# Varying an antibody Fv against a winged helix-turn-helix regulator

The starting design is an antibody Fv modelled against a winged helix-turn-helix transcriptional regulator from Haloarculaceae.

Target: MSVKQSSISSEWSYENIISLFRKSDEPVLTAPEVADVFGVSTQAANYRLKNLIDRGELKRKQVGGAAVVYWIPRT

Starting design: VH: EVQLQQSGVELVRAGSSVKMSCKASGYTFTSSTMNWVKQRPGQGLEWIGYNDLDTGEIAYNEKFKGKTTLTVDKSSSTAYMQLRSLTSEDSAVYFCARTYFEGDILGMDYWGQGTTLTVSS VL: DIQMTQIPSSLSASLGDRVSISCRASQDVKGLLNWYQQKPDGTIKLLIYFADKLHSGVPSRFSGSGSGTDYSLTISNLEQEDIATYFCQQLVSDPLTFGGGTKLEIK

Computed backbone of the complex, before any changes:
Amino acid sequence: MSVKQSSISSEWSYENIISLFRKSDEPVLTAPEVADVFGVSTQAANYRLKNLIDRGELKRKQVGGAAVVYWIPRT
Amino acid sequence: EVQLQQSGVELVRAGSSVKMSCKASGYTFTSSTMNWVKQRPGQGLEWIGYNDLDTGEIAYNEKFKGKTTLTVDKSSSTAYMQLRSLTSEDSAVYFCARTYFEGDILGMDYWGQGTTLTVSS
Amino acid sequence: DIQMTQIPSSLSASLGDRVSISCRASQDVKGLLNWYQQKPDGTIKLLIYFADKLHSGVPSRFSGSGSGTDYSLTISNLEQEDIATYFCQQLVSDPLTFGGGTKLEIK
Repeated sequence: MSVKQSSISSEWSYENIISLFRKSDEPVLTAPEVADVFGVSTQAANYRLKNLIDRGELKRKQVGGAAVVYWIPRT
Repeated sequence: EVQLQQSGVELVRAGSSVKMSCKASGYTFTSSTMNWVKQRPGQGLEWIGYNDLDTGEIAYNEKFKGKTTLTVDKSSSTAYMQLRSLTSEDSAVYFCARTYFEGDILGMDYWGQGTTLTVSS
Repeated sequence: DIQMTQIPSSLSASLGDRVSISCRASQDVKGLLNWYQQKPDGTIKLLIYFADKLHSGVPSRFSGSGSGTDYSLTISNLEQEDIATYFCQQLVSDPLTFGGGTKLEIK
């Protein structure tokens, strides 16, 4: 499930969120998955994930009703 | 200027339903969540839930999950909360409050003026 | 659920005083802690977000501090307009929960 927890600081920061994506074995992550790693609510995770989208550091795709996946852009 | 204009005072009978509104202006509605908060007279604040207007996610406080339905009309920038099976315990002021994603603030940075609901037996 | 305990529940102070309001969480809220002001007319405004950051337009006599489970709101140089009820709120875990409030009066 969360192989990334052992190598990721628990500090709630943009840098640690990006580090989670870089070190993840999963090609994409969801807001609940990010929330679980850092021990925060999905709303708190959504706040920073959406800001990372706005900064160009992540991309996302809606894959169902409210289901959204995020990843680091390749170029 | 960010504004959240809520619908007016509601006086309703026990057992009925009510639907109240929160019309937003002055910002990008779909870059936000709309939270709803209950305040009984002389008491504190209780979070009901939110509708995430970017993703469509809806989250409820478990206490309110069978009581409330949150909906939205994006074309009119209006959020709605419906309360069903009303009892005197539902008599309260209900606030809408936004969380906006295009800033450094997490939380309810702007609030509506509140809608007072009185449930008569 | 994370329980938020505010102390005191009410407070009476003089103009120009410095007061502090305590907010304690039942578990670590990681600095995801806001303060709100509710004026006597019922209107609510955000004062402090992320424990210690002042919202736009809030006078600098308001400040927040704390970490982990223990947080405080400090109001220096009290003014008449500070008559209000103050609420803390944690945003780390659903359901989002508020403290019970602190009613501030100026004597």

Numbering is sequential along each chain. The heavy chain's CDR-H3 lies along the target helix bearing Tyr47, Lys50 and Asn51, while CDR-H2 presents acidic side chains to target Lys50 and Arg60. The light chain meets the target loop from Gly39 to Ser41. All structures and outcomes here come from computation, and none is measured.

## 1. Heavy Asp54 and light Val92

The first variant has serine in place of heavy Asp54 and alanine in place of light Val92. The aspartate forms salt bridges with target Lys50 and Arg60; the valine rests against target Val40 and pairs backbones with Ser41.

The variant ranks worse, with no reliably modelled complex. Lost charge pairing or reduced packing could be responsible.

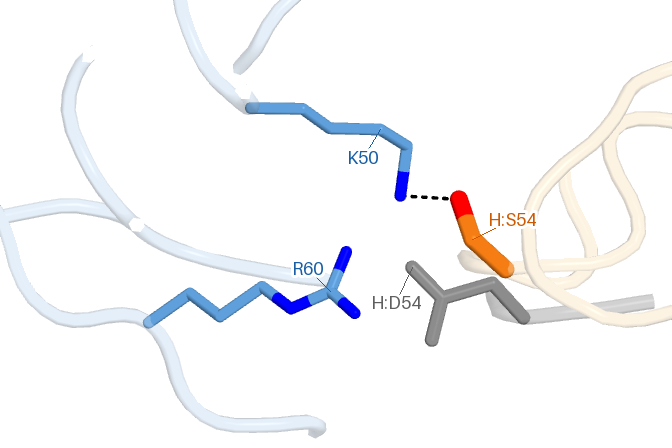
Serine in place of heavy Asp54 is shown with the old side chain gray, the new one orange, and target Lys50 and Arg60 blue. Dashes in these pictures mark polar contacts in a single prediction; the text follows the consensus of the predictions, so the two can differ.

## 2. Heavy Tyr50 and Asp52

Arginine stands in place of heavy Tyr50, which lies against target Gln43, and asparagine in place of heavy Asp52, which pairs with target Lys50.

Together they are predicted to be deleterious, and the Fv's placement becomes uncertain. Both make CDR-H2 less negative, which may suit this basic patch poorly.

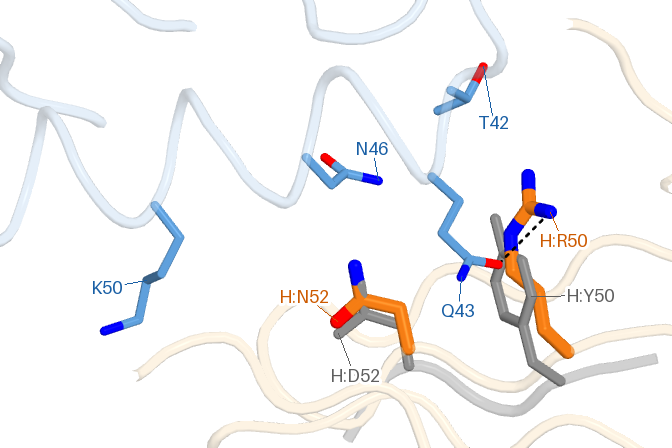
Heavy Arg50 and Asn52 appear with target Gln43, Asn46 and Lys50.

## 3. Light Asp94

This variant has glutamine in place of light Asp94, which only grazes target Ser41.

The substitution is predicted to be neutral and is not kept. Glutamine brushes target Gln43, and light Leu32 loses its packing with target Trp12. Neither side chain at position 94 seems to contribute much in this arrangement.

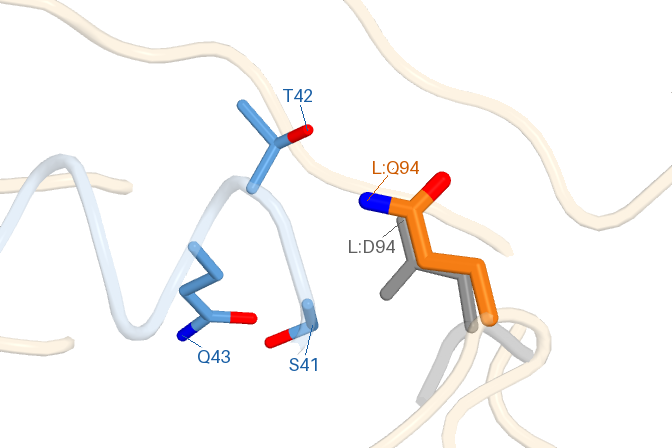
Glutamine in place of light Asp94 appears with target Ser41, Thr42 and Gln43.

## 4. Heavy Thr55 and light Ser93

Methionine goes in place of heavy Thr55, and lysine in place of light Ser93. The threonine touches target Val68 and makes a backbone hydrogen bond to Gln62; the serine skims target Ser41.

The variant is inferior by the score and lacks a dependable pose. Either longer side chain might crowd the interface.

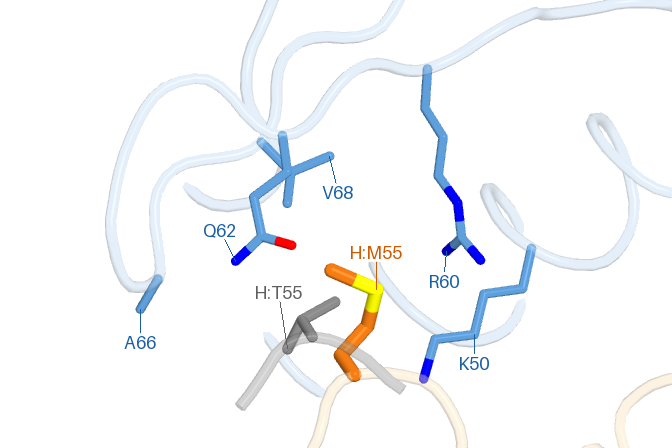
Methionine in place of heavy Thr55 is drawn with target Arg60, Gln62 and Val68.

## 5. Heavy Thr55 and Ile105

Here serine is in place of heavy Thr55, beside target Val68, and glutamine in place of heavy Ile105, whose backbone bonds to target Tyr47.

This Fv is predicted to bind worse, and its position is unresolved. Threonine's compact, branched shape may matter, although neither substitution of it is tested alone.

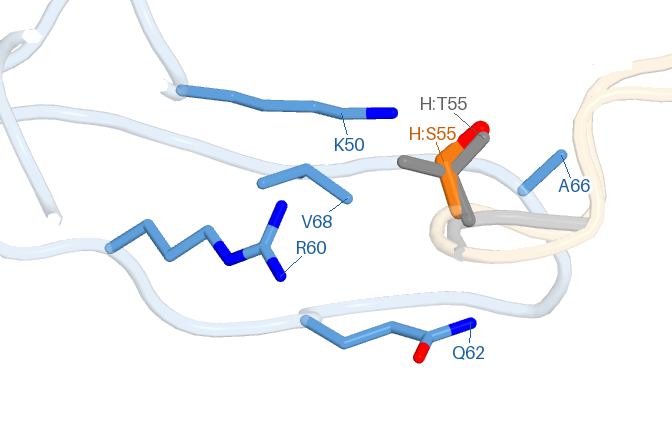
Serine in place of heavy Thr55 is drawn with target Gln62 and Val68.

## 6. Heavy Thr99 and Asp104

The substitutions are serine in place of heavy Thr99, which hydrogen-bonds to target Gln43, and leucine in place of heavy Asp104, whose backbone bonds to target Tyr47.

The variant ranks about the same, so the parent sequence stays. Serine loses its hydrogen bond, while leucine keeps the backbone bond and reaches target Asn51. Heavy Phe101 gains packing with target Asn51 and Asp54. Gains and losses may cancel.

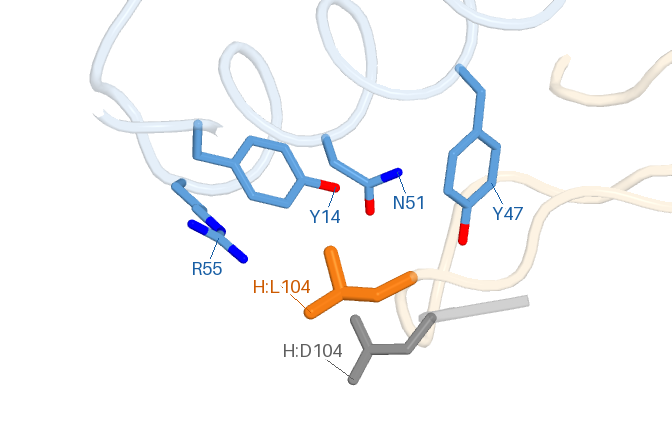
Leucine in place of heavy Asp104 appears with target Tyr47 and Asn51.

## 7. Heavy Ser31 and Glu102

This variant has aspartate in place of heavy Ser31 and leucine in place of heavy Glu102. Neither original residue touches the target consistently.

It ranks better and becomes the parent sequence. Leucine settles against target Asp54, and the heavy Gly103 backbone gains a bond to target Asn51; heavy Asp31 finds no steady partner. Exchanging a negative charge for packing beside a target aspartate plausibly helps, but the substitutions' effects cannot be separated.

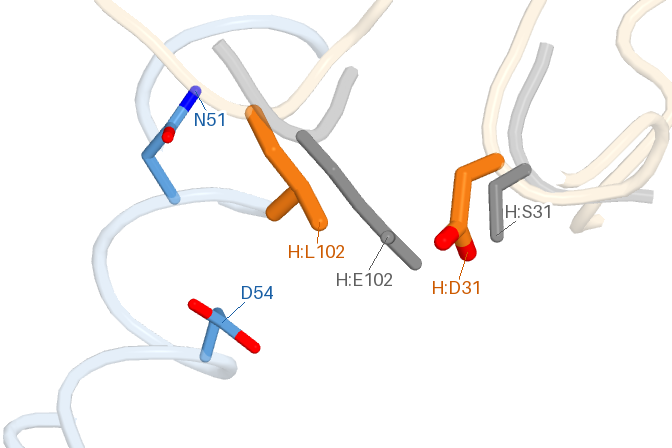
Heavy Leu102 and Asp31 are shown with target Asn51 and Asp54.

## 8. Heavy Asp52 and Phe101

Threonine goes in place of heavy Asp52, and tyrosine in place of heavy Phe101. Both original residues contact target Lys50, and the phenylalanine backbone bonds to target Asn51.

The variant ranks far worse and yields no trustworthy pose. The lost charge, the added hydroxyl or both may disturb the fit around target Lys50.

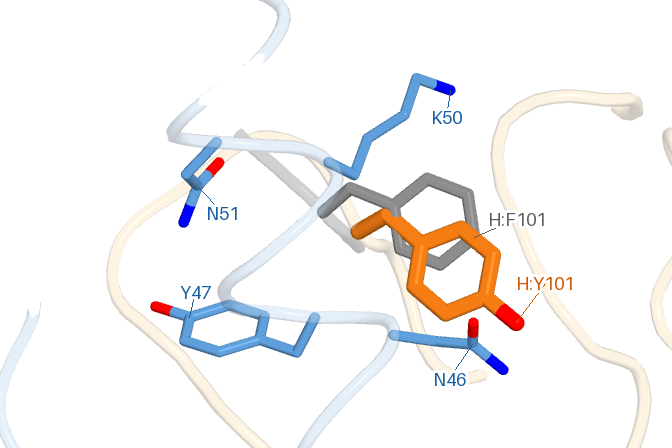
Tyrosine in place of heavy Phe101 appears with target Tyr47, Lys50 and Asn51.

## 9. Heavy Tyr100 and Gly103

Phenylalanine stands in place of heavy Tyr100, which grazes target Tyr47, and serine in place of heavy Gly103, whose backbone bonds to target Tyr47 and Asn51.

The pair is predicted to be deleterious. Position 100 remains peripheral, while serine loses the bond to Asn51. Glycine may permit a loop shape that serine disfavors.

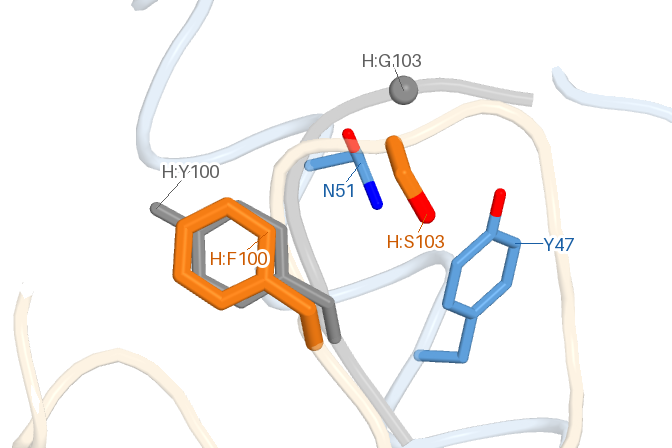
Heavy Ser103 and Phe100 are drawn with target Tyr47 and Asn51.

## 10. Heavy Met34 and Phe101

This variant has isoleucine in place of heavy Met34, which lacks steady target contact, and leucine in place of heavy Phe101, which leans on target Lys50.

It is far superior by the score, and both substitutions are kept. Leucine packs against target Tyr47 as well as Lys50, preserving the backbone bond to Asn51. Target Lys50 trades its salt bridge with heavy Asp52 for one with heavy Asp31 and also meets heavy Leu102. The smaller side chain at 101 may allow this rearrangement.

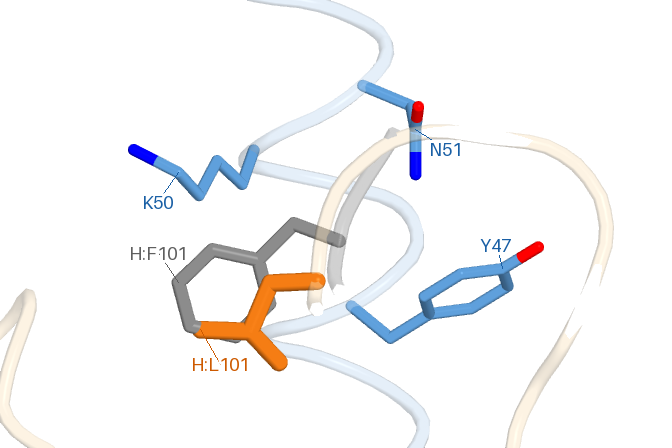
Leucine in place of heavy Phe101 appears with target Tyr47, Lys50 and Asn51.

## 11. Light Pro95

Serine goes in place of light Pro95, a CDR-L3 residue without consistent target contact.

The substitution is predicted to be beneficial and joins the parent sequence. Serine makes no steady contact either, but light Leu91 now pairs backbones with target Ser41, light Asp94 bonds to the target Thr42 backbone, and heavy Leu106 reaches target Gln43. Heavy Asp31 and light Val92 lose some packing, and heavy Thr33 loses a bond to target Gln43. Removing proline's constraint probably lets the loop resettle.

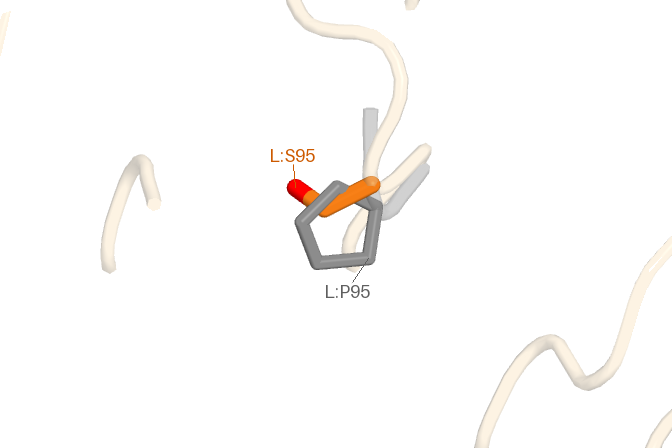
Serine is shown in place of light Pro95, with no target residue near enough to draw.

## 12. Heavy Leu101

Phenylalanine returns in place of heavy Leu101, which touches target Tyr47, Lys50 and Asn51.

The variant ranks worse. Those contacts persist and hydrogen bonds appear elsewhere, but target Lys50 leaves heavy Asp31 and Leu102 and pairs with heavy Asp52 again. This isolates a preference for leucine, apparently through how its neighbors engage the lysine.

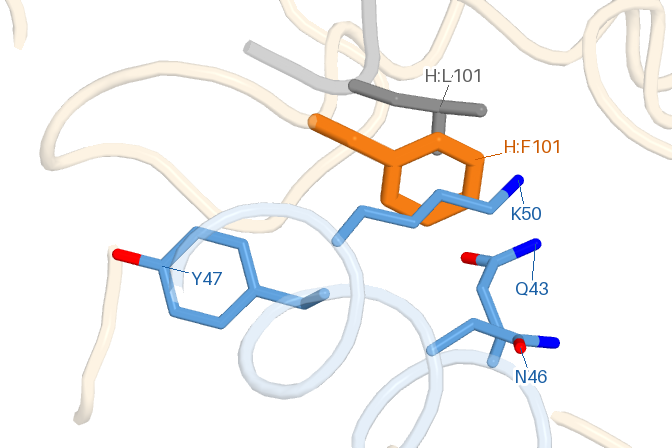
Phenylalanine in place of heavy Leu101 is drawn with target Gln43, Tyr47 and Lys50.

## 13. Heavy Leu102 and Leu106

Asparagine is in place of heavy Leu102, which contacts target Lys50, Asn51 and Asp54, and tryptophan in place of heavy Leu106, which covers target Gln43, Ala44 and Tyr47.

The variant is predicted to bind far worse. Tryptophan keeps the same partners, but asparagine hardly reaches the target, and target Lys50 loses its salt bridge with heavy Asp54 and its packing with heavy Leu101. Lost nonpolar contact, added bulk or both may loosen the fit.

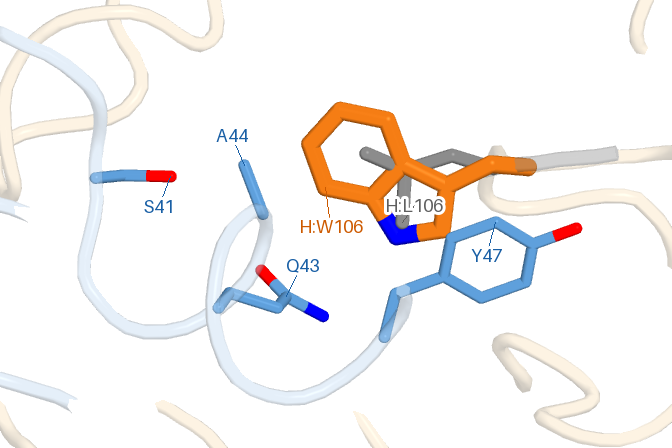
Tryptophan in place of heavy Leu106 appears with target Gln43, Ala44 and Tyr47.

## 14. Heavy Leu101 and light Leu96

Phenylalanine in place of heavy Leu101, beside target Tyr47 and Lys50, now accompanies aspartate in place of light Leu96, which skims target Ser41 and Gln43.

The combination is far inferior by the score. Position 101 loses its Tyr47 packing, target Lys50 again switches to heavy Asp52, and light Asp96 has no steady target contact. The drop exceeds that for phenylalanine alone, suggesting that a charge at light position 96 is costly.

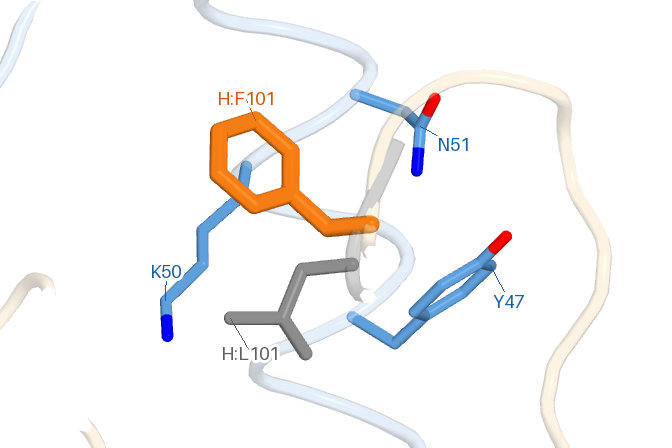
Phenylalanine in place of heavy Leu101 appears with target Tyr47, Lys50 and Asn51.

## 15. Heavy Tyr50 and Thr55

Asparagine stands in place of both heavy Tyr50, against target Gln43, and heavy Thr55, against target Gln62 and Val68.

The variant ranks worse. Heavy Asn50 scarcely reaches Gln43, and heavy Asn55 exchanges the strand contacts for a hydrogen bond to target Asn46. That bond seemingly fails to repay the lost packing.

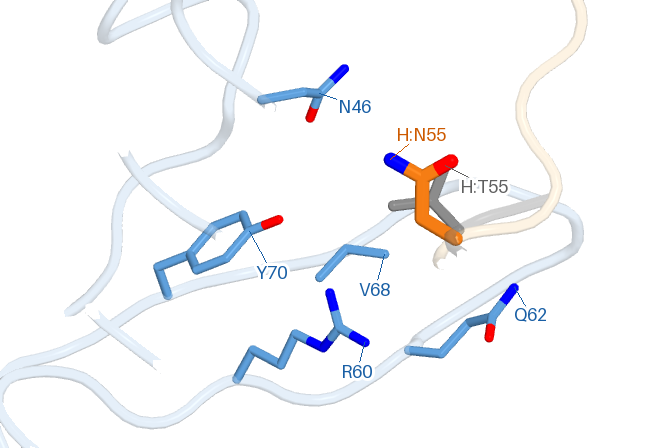
Asparagine in place of heavy Thr55 is drawn with target Asn46, Gln62 and Val68.

## The resulting design

Variant 11 is best overall, ranking far better than the start with a confidently predicted interface. It carries heavy Asp31, Ile34, Leu101 and Leu102, and light Ser95.

Final design: VH: EVQLQQSGVELVRAGSSVKMSCKASGYTFTDSTINWVKQRPGQGLEWIGYNDLDTGEIAYNEKFKGKTTLTVDKSSSTAYMQLRSLTSEDSAVYFCARTYLLGDILGMDYWGQGTTLTVSS VL: DIQMTQIPSSLSASLGDRVSISCRASQDVKGLLNWYQQKPDGTIKLLIYFADKLHSGVPSRFSGSGSGTDYSLTISNLEQEDIATYFCQQLVSDSLTFGGGTKLEIK

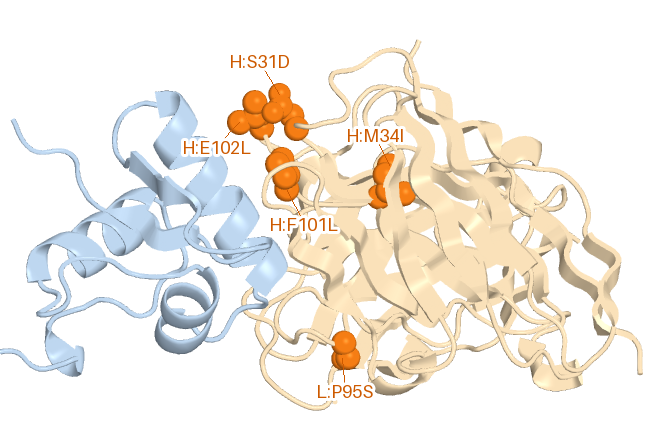
The final complex shows the target pale blue, the Fv pale orange and the substituted side chains as orange spheres.

The predictions favor medium-sized nonpolar side chains along the target helix: leucines at heavy 101, 102 and 106, with the clearest evidence at 101. They favor aspartates at heavy 31 and 54 for target Lys50, the latter also reaching Arg60. Heavy Tyr50 covers target Gln43, heavy Thr55 meets the strand, and heavy Gly103 supplies backbone bonds. Serine at light 95 appears to help CDR-L3 bond with target Ser41 and Thr42.

The predictions disfavor an aromatic ring at heavy 101 and aspartate at light 96. On evidence from paired substitutions only, they also argue against removing CDR-H2's aspartates, replacing heavy Tyr50, Thr55 or Gly103, or combining a polar residue at heavy 102 with a bulky one at 106.